# Side-chain swaps in a minibinder against a chalcone isomerase domain-containing protein

The target was a chalcone isomerase domain-containing protein from Pseudomonadota, possibly just one domain of it.

Target sequence: MLRICVFTLIFLSSSSAVKKSFGDENLVYGDTRSNVCEECKFLNGRGFLRFFGFKIYEAKLLSEYKSGEIFNSKFFLRIKYFRDFKGKDIAKVSLKEMHRLNLIAKDKESVWLAWMEDNFPDIKKNDVLTGFYKPEEGITLHHNETVVTTFNDKDFARAFFLIWLHENTSEPKLRQELLEFRENS

Starting binder: NEEEREKIVKELVKIVLKAYKKSGGKMTPEEMYKLVMKLLRERGIYDRDESIQIVIRVFIKVVLNL

Structure prediction before any mutation:
């Protein structure tokens, strides 16, 4: 069976994109929180997904608490894309990764896939997709700072963010970067 | 052109899946990348950004079909 997945297609490039954008820090602290989660003021980290050295997206993780179990707090994951993607492809790959991580609740596979296919927008270069997690409630999806939808399925919301945050994620380096400043509890 | 890109993506997905099966499921991601890049050059596609966009879509479709 093939074990290639978009999330596991690491590469080459190694090093970090090490800090770099002069303006990114301003955006993180000023603009990002105002439309998604005002109390999510702690930057846990910032990382990049790469594919054979090419940047696919930048991700930033912000939360209301800087320590403890992250799923006990509100947080959002803000993704700025550098490439175009079809929303239905993002949905199918997300479900495949949830399946690999054994995160799909009993009898929910088709419901979760249908919801993602119906609600994930097509992405153009420089678009921002932000997922806002509310503990025990669900997820709100934003596209370019506009609310797309809310899904009040707490098991889905947890499973979706575990794509990035699970200890067995296909992108362990990105996970490490997203949690770099989070304090152990 | 999005229509032309999708046409090429579909063609390359078929070729890559066939090559993957022929390898006994042992083709690595690096081998798959090199194959897709070779096929793009054979079709006269040399632009880096266009090539990368096509490679990404081919990989997604291949993974979803396996």
């Amino acid at each position: 069976m093939l074990r290639i997945c978009v999330f596991t297609l690491i590469f080459l490039s190694s090093s970090s994109a090490v800090k770099k954008s002069f303006g990114d820090e301003n955006l993180v602290y000023g603009d990002t929180r105002s439309n998604v989660c005002e109390e999510c003021k702690f930057l846990n980290g910032r990382g990049f997904l790469r594919f054979f050295g090419f940047k696919i997206y930048e991700a930033k993780l912000l939360s209301e608490y800087k320590s403890g179990e992250i799923f006990n707090s509100k947080f959002f994951l803000r993704i700025k894309y550098f490439r175009d993607f079809k929303g239905k492809d993002i949905a199918k790959v997300s479900l495949k990764e949830m399946h690999r991580l054994n995160l799909i609740a009993k009898d929910k596979e088709s419901v979760w896939l249908a919801w993602m296919e119906d609600n994930f927008p097509d992405i153009k270069k420089n678009d921002v997709l932000t997922g806002f997690y509310k503990p025990e409630e669900g997820i709100t999806l934003h596209h370019n700072e506009t609310v797309v939808t809310t899904f009040n399925d707490k098991d889905f919301a947890r499973a979706f963010f575990l794509i990035w945050l699970h200890e067995n994620t296909s992108e362990p380096k990105l996970r490490q970067e997203l949690l770099e400043f989070r304090e152990n509890s | 052109n999005e229509e032309e890109r999708e046409k090429i993506v579909k063609e390359l997905v078929k070729i890559v899946l066939k090559a993957y099966k022929k390898s006994g499921g042992k083709m690595t991601p690096e081998e798959m990348y090199k194959l897709v890049m070779k096929l793009l050059r054979e079709r006269g596609i040399y632009d880096r950004d266009e090539s990368i966009q096509i490679v990404i879509r081919v990989f997604i479709k291949v993974v979803l079909n396996l």

All structures and binding outcomes here came from computer predictions, and none was measured.

## 1. D49→G, I60→V

Both swaps were in the binder's third helix, where D49 formed a salt bridge with target R83 and I60 lay against target V6, F85 and D89.

The variant was predicted to bind worse than the starting design, which remained the running best. G49 only grazed R83, and V60 kept just D89. Losing either the charge pair or the hydrophobic contact could have been responsible.

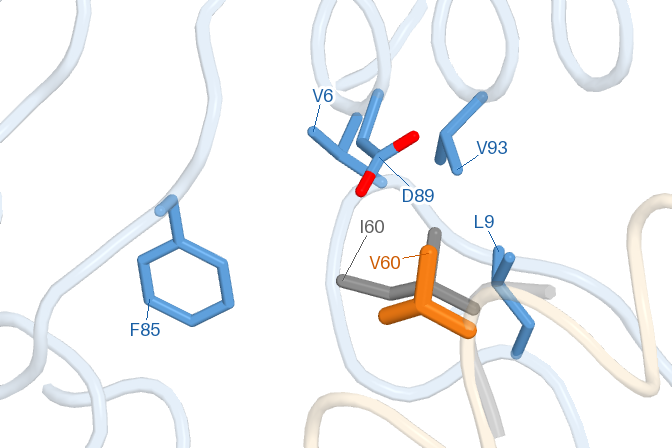
I60→V near target V6, F85 and D89, with the old side chain in gray, the new one in orange and target residues in blue. Only one of the repeated predictions is pictured each time, with dashes for its possible hydrogen bonds; a bond that most other predictions lack is treated as absent in the text.

## 2. E2→T, E6→D, E30→R, K61→A

In the binder's first helix, E2 paired with target K86 and E6 brushed it. E30, in the second helix, rested on target F52, while K61, in the third, paired with target D89.

Predicted binding was essentially unchanged, so the swaps were dropped. T2, D6 and A61 made no lasting target contact, R30 reached target L12, and binder D49 gained a backbone hydrogen bond with R83. The lost salt bridges were apparently dispensable or offset.

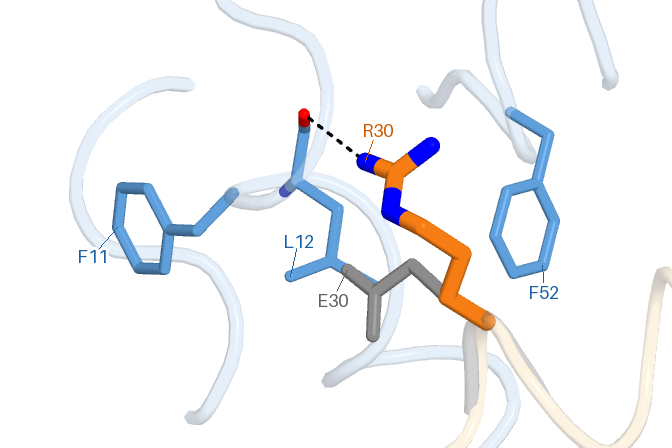
E30→R with target F11, L12 and F52.

## 3. K61→I, L64→I

Near the end of the third helix, binder K61 paired with target D89, and L64 sat against target K92 and V93.

This variant was predicted to bind about as well as the running best and was not kept. I64 retained leucine's partners, while I61 had none. Binder R57 took over the D89 salt bridge, perhaps compensating, and binder M32 lost target I4.

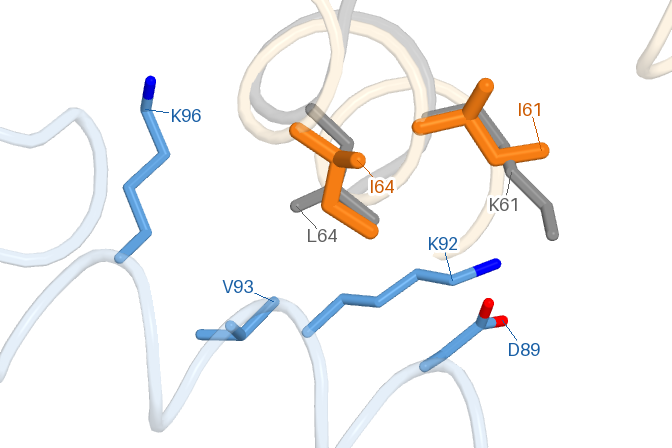
L64→I and K61→I beside target D89, K92, V93 and K96.

## 4. E30→L, I60→E, L64→H, L66→I

Binder E30 touched target F52, I60 covered V6, F85 and D89, and L64 met K92 and V93. The binder's terminal L66 only skimmed target L2 and K96.

The combination was predicted to bind far worse and was discarded. No reliable complex emerged, so new contacts could not be read. Glutamate at 60 was a plausible culprit, bringing negative charge to a partly hydrophobic site beside D89, but the other swaps may have contributed.

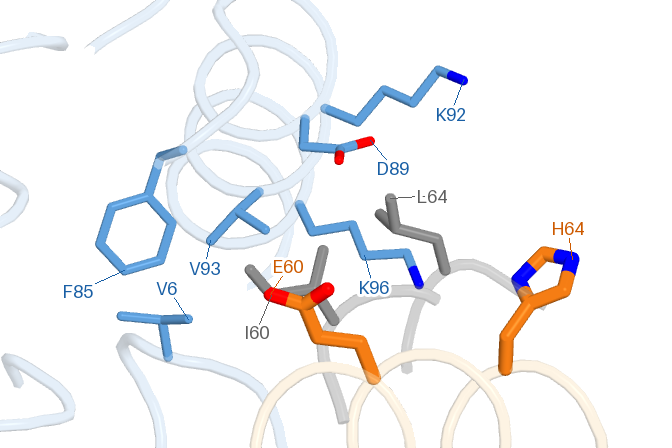
I60→E and L64→H among target V6, F85, D89, K92 and V93.

## 5. P29→S, I60→E

P29, at the start of the binder's second helix, contacted target I4 and L9. I60 again started from its site against target V6, F85 and D89.

Binding was predicted to be much worse than for the running best, which stood. The binder again had no dependable placement. Sharing I60→E with variant 4 strengthened the suspicion against that swap, although it was never tested alone and serine also removed proline's nonpolar ring.

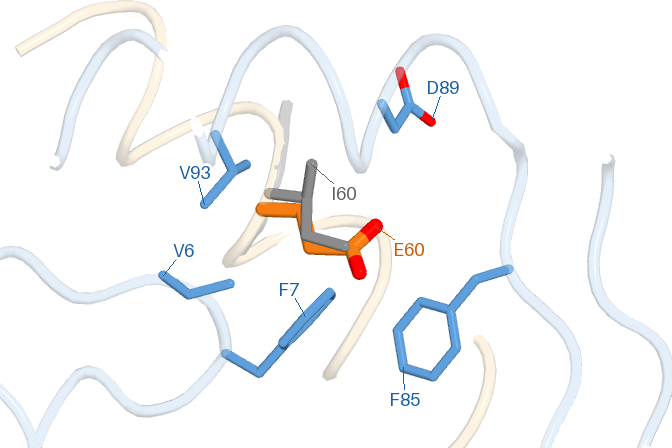
I60→E with target V6, F7, F85, D89 and V93.

## 6. I56→E, L66→W

Binder I56, midway along the third helix, nestled among target F51, I56, R83 and F85. Binder L66 lay at the fringe, near target L2 and K96.

The pair was predicted to bind far worse, with no trustworthy docked structure, and was set aside. Burying a carboxylate among mostly hydrophobic residues would probably be costly even with R83 nearby, though an effect of the bulky tryptophan could not be excluded.

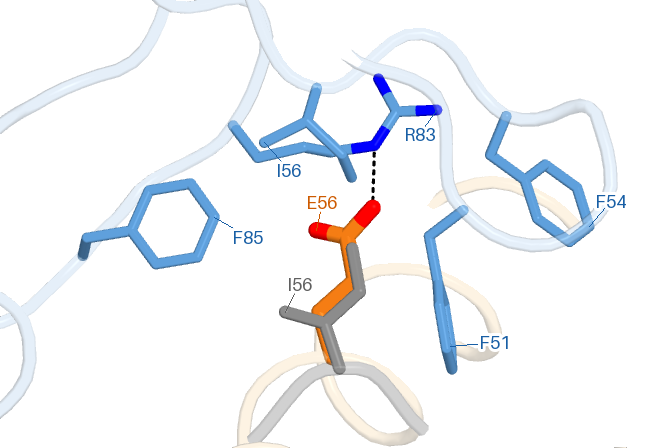
Binder I56→E amid target F51, F54, I56, R83 and F85.

## 7. E30→D, R48→K

Both swaps preserved charge. Binder E30 leaned on target F52, and R48, early in the third helix, leaned on target F54.

Predicted binding hardly moved, and the starting design stayed in place. The shorter D30 just brushed target F11 and F52, K48 kept F54, and binder I52 picked up F51. Lysine's aliphatic stem probably served F54 much as arginine's had.

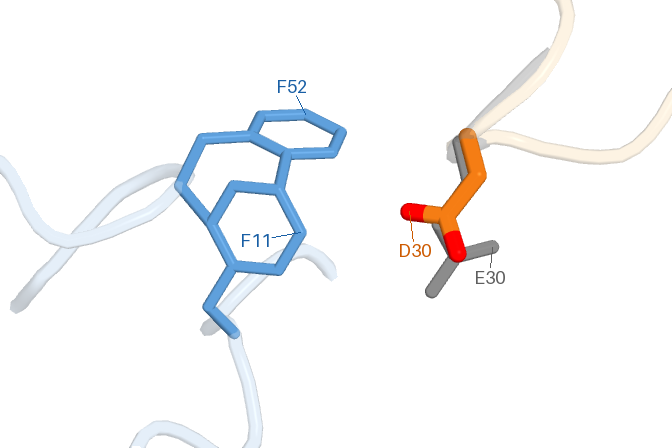
E30→D next to target F11 and F52.

## 8. R57→E, V63→H

In the third helix, binder R57 sat close to the similarly charged target K86. V63 touched target I4, C5 and K96.

The variant was predicted to bind better and became the running best. E57 had no persistent target partner, while H63 kept C5 and K96 and hydrogen-bonded to the backbone of I4. Relief of charge repulsion, the new hydrogen bond, or both could explain the gain.

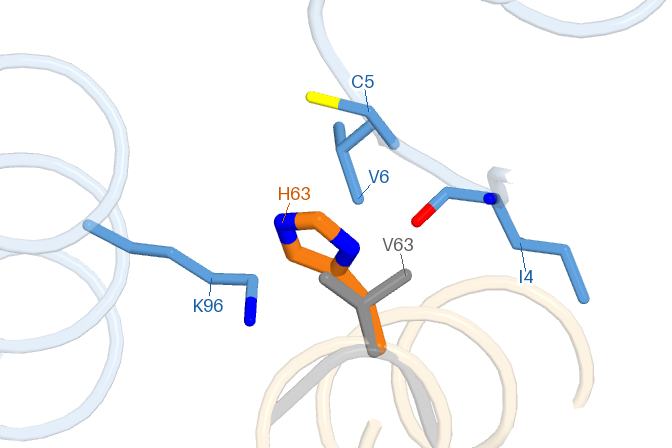
V63→H alongside target I4, C5, V6 and K96.

## 9. E6→D, E30→Q, Y33→F, V55→A

In the new running best, binder E6 formed a salt bridge with target K86. On the second helix, E30 grazed target F52 and Y33 lay against it. On the third, V55 touched target F51.

Together these swaps were predicted to improve binding, and all were carried forward. D6 kept K86, Q30 settled against F52, F33 contacted both F51 and F52, and A55 still reached F51. Binder R5 also gained a salt bridge with target D84. Removing a hydroxyl and trimming the valine may have let the aromatic rings fit more closely, but no swap was isolated.

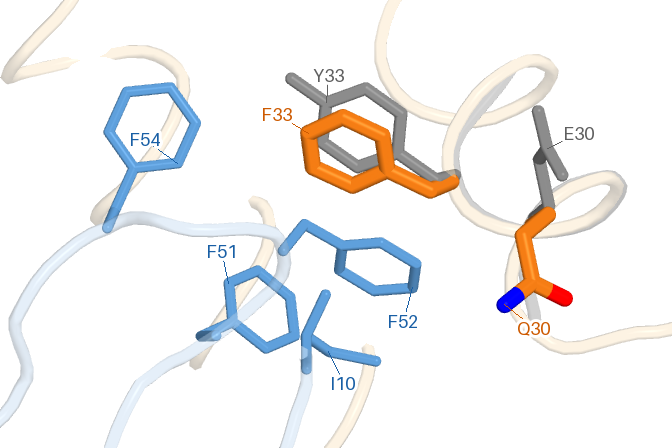
Y33→F and E30→Q with target F51, F52 and F54.

## 10. F33→I, F59→D

Binder F33 and F59, on the second and third helices, both contacted target F51 and F52. F59 also reached target I4.

The prediction was for worse binding, leaving variant 9 as the running best. I33 kept both phenylalanines, whereas D59 touched only C5 and F51, and binder H63 lost a backbone hydrogen bond with target K96. A small charged residue probably suited this hydrophobic patch poorly, though losing the ring at 33 may also have mattered.

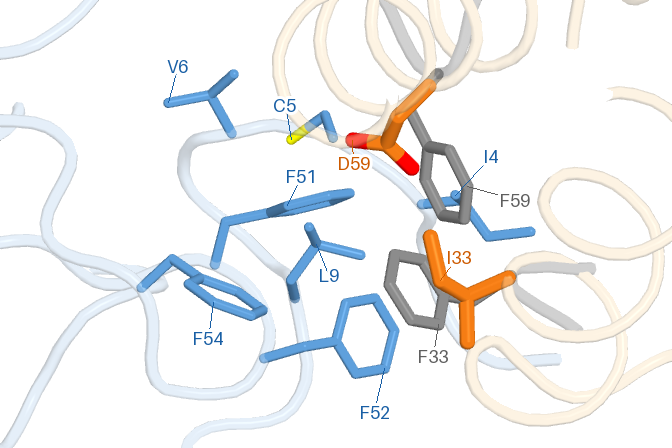
F59→D and F33→I near target I4, C5, F51 and F52.

## 11. R48→L, I56→A

Binder R48 rested on target F54, and binder I56 contacted target F51, I56, R83 and F85.

Predicted to bind better, this variant replaced the running best. L48 stayed on F54, and A56 retained F51 and F85. Elsewhere, binder E2 paired with target K124, R5 lay against D84 and Q53 against R83, while H63 lost its hydrogen bond to the I4 backbone. Leucine may have offered F54 a better nonpolar partner, and alanine may have let the helix settle differently while avoiding the charge introduced in variant 6.

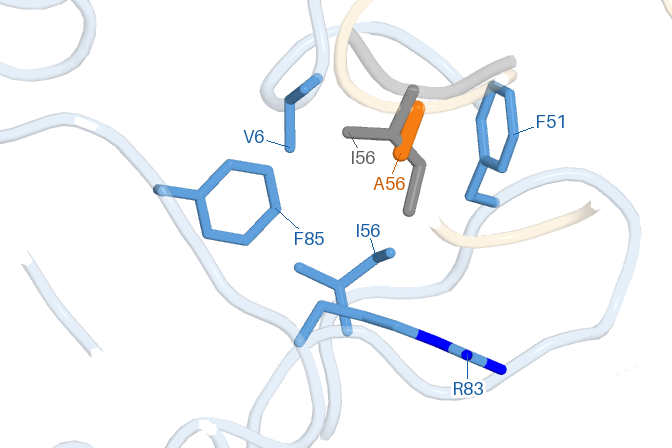
Binder I56→A facing target F51, I56, R83 and F85.

## 12. M32→L, K38→R

Both positions lay in the binder's second helix. M32 lightly touched target L2, and K38 had no regular target partner.

The variant was predicted to bind much like the running best and was not adopted. L32 contacted target L2 and I4, R38 remained unengaged, and binder Y20 hydrogen-bonded to the L2 backbone. These extra contacts near the target's N-terminus apparently added little.

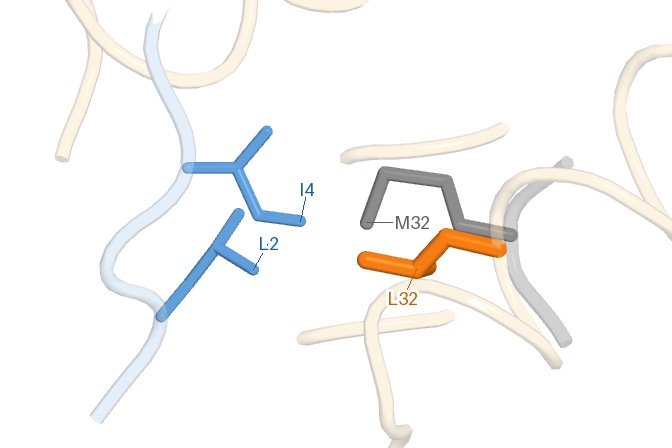
M32→L beside target L2 and I4.

## 13. K21→R, L40→I

Neither binder K21, in the first helix, nor L40, in the second, consistently touched the target.

There was no real change in predicted binding, so variant 11 was retained. The replacements also stayed clear of the target, as expected for conservative swaps outside the interface. Binder H63 regained its hydrogen bond to the target I4 backbone, suggesting that this bond was not decisive.

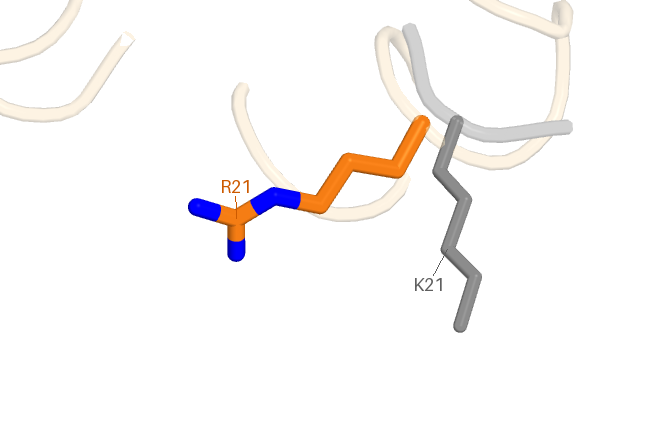
K21→R, with no target residue near enough to draw.

## 14. D6→L, Q53→E

Binder D6 paired with target K86. Q53, in the third helix, lay against target R83 and D84 and hydrogen-bonded to the D84 backbone.

This pair was predicted to bind much worse and was dropped. L6 lost contact with the target, and E53 put a negative charge beside D84. Binder E57 now sat near the like-charged target D89, while binder E2 and R5 lost their salt bridges with K124 and D84. Binder Y20 gained target I4. Repulsion and the loss of glutamine's hydrogen-bond donor probably disrupted the polar network, though D6→L may have shared the blame.

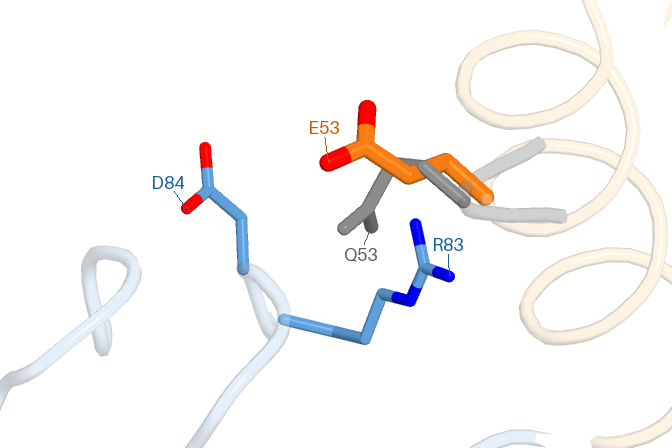
Q53→E next to target R83 and D84.

## 15. P29→Y, I52→T, A56→V, F59→A

Binder P29 touched target L2. Along the third helix, I52 contacted target F54 and R83, A56 met F51 and F85, and F59 covered I4, F51 and F52.

Far worse binding was predicted, with no credible arrangement of the complex, and the swaps were not kept. Threonine and alanine probably removed useful hydrophobic surface, while tyrosine may have crowded the helix start. Valine at 56 seemed a weaker suspect, since both isoleucine and alanine had been accommodated there.

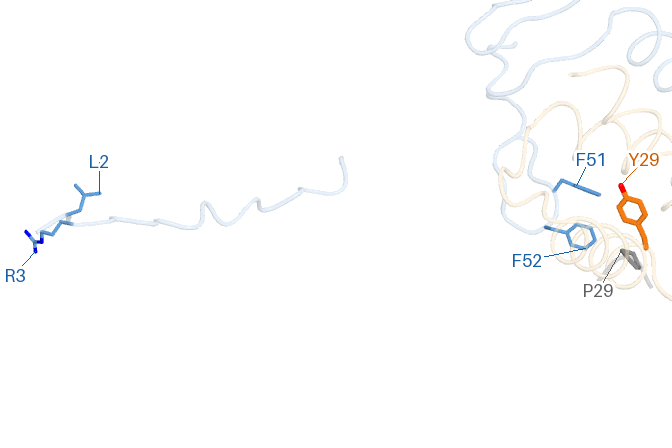
P29→Y with target L2, R3, F51 and F52.

## What the predictions favored

Variant 11 was the best overall, with a confidently modelled interface, and was predicted to bind far better than the start. It carried E6→D, E30→Q, Y33→F, R48→L, V55→A, I56→A, R57→E and V63→H.

Final binder: NEEERDKIVKELVKIVLKAYKKSGGKMTPQEMFKLVMKLLRERGIYDLDESIQIAAEVFIKVHLNL

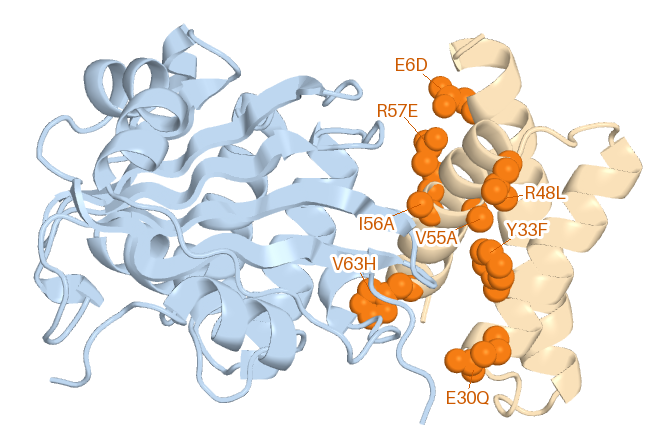
The final complex, with the target in pale blue, the binder in pale orange and the side chains that differ from the start as orange spheres.

Every variant combined swaps, so preferences at single positions remained inferences. The binder's third helix carried most of the interface. Against target F51, F52, F54 and F85, the predictions favored nonpolar side chains: phenylalanine at binder 33 and 59, leucine or isoleucine at 48, 52 and 60, and room for small alanines at 55 and 56. Binder 64 accepted leucine or isoleucine against target K92 and V93, and histidine suited 63, near target I4 and K96.

Along the polar edge, they favored neutral binder Q53 at the target D84 backbone, with complementary charges around it: binder D49 for target R83, R5 for D84, D6 for K86 and E2 for K124. Binder K61's salt bridge with D89 appeared optional.

The changes to avoid, judging by these predictions, were acidic residues at binder 53, 56, 59 or 60, a positive charge at 57 beside target K86, and loss of hydrophobic bulk at 52, 59 or 60.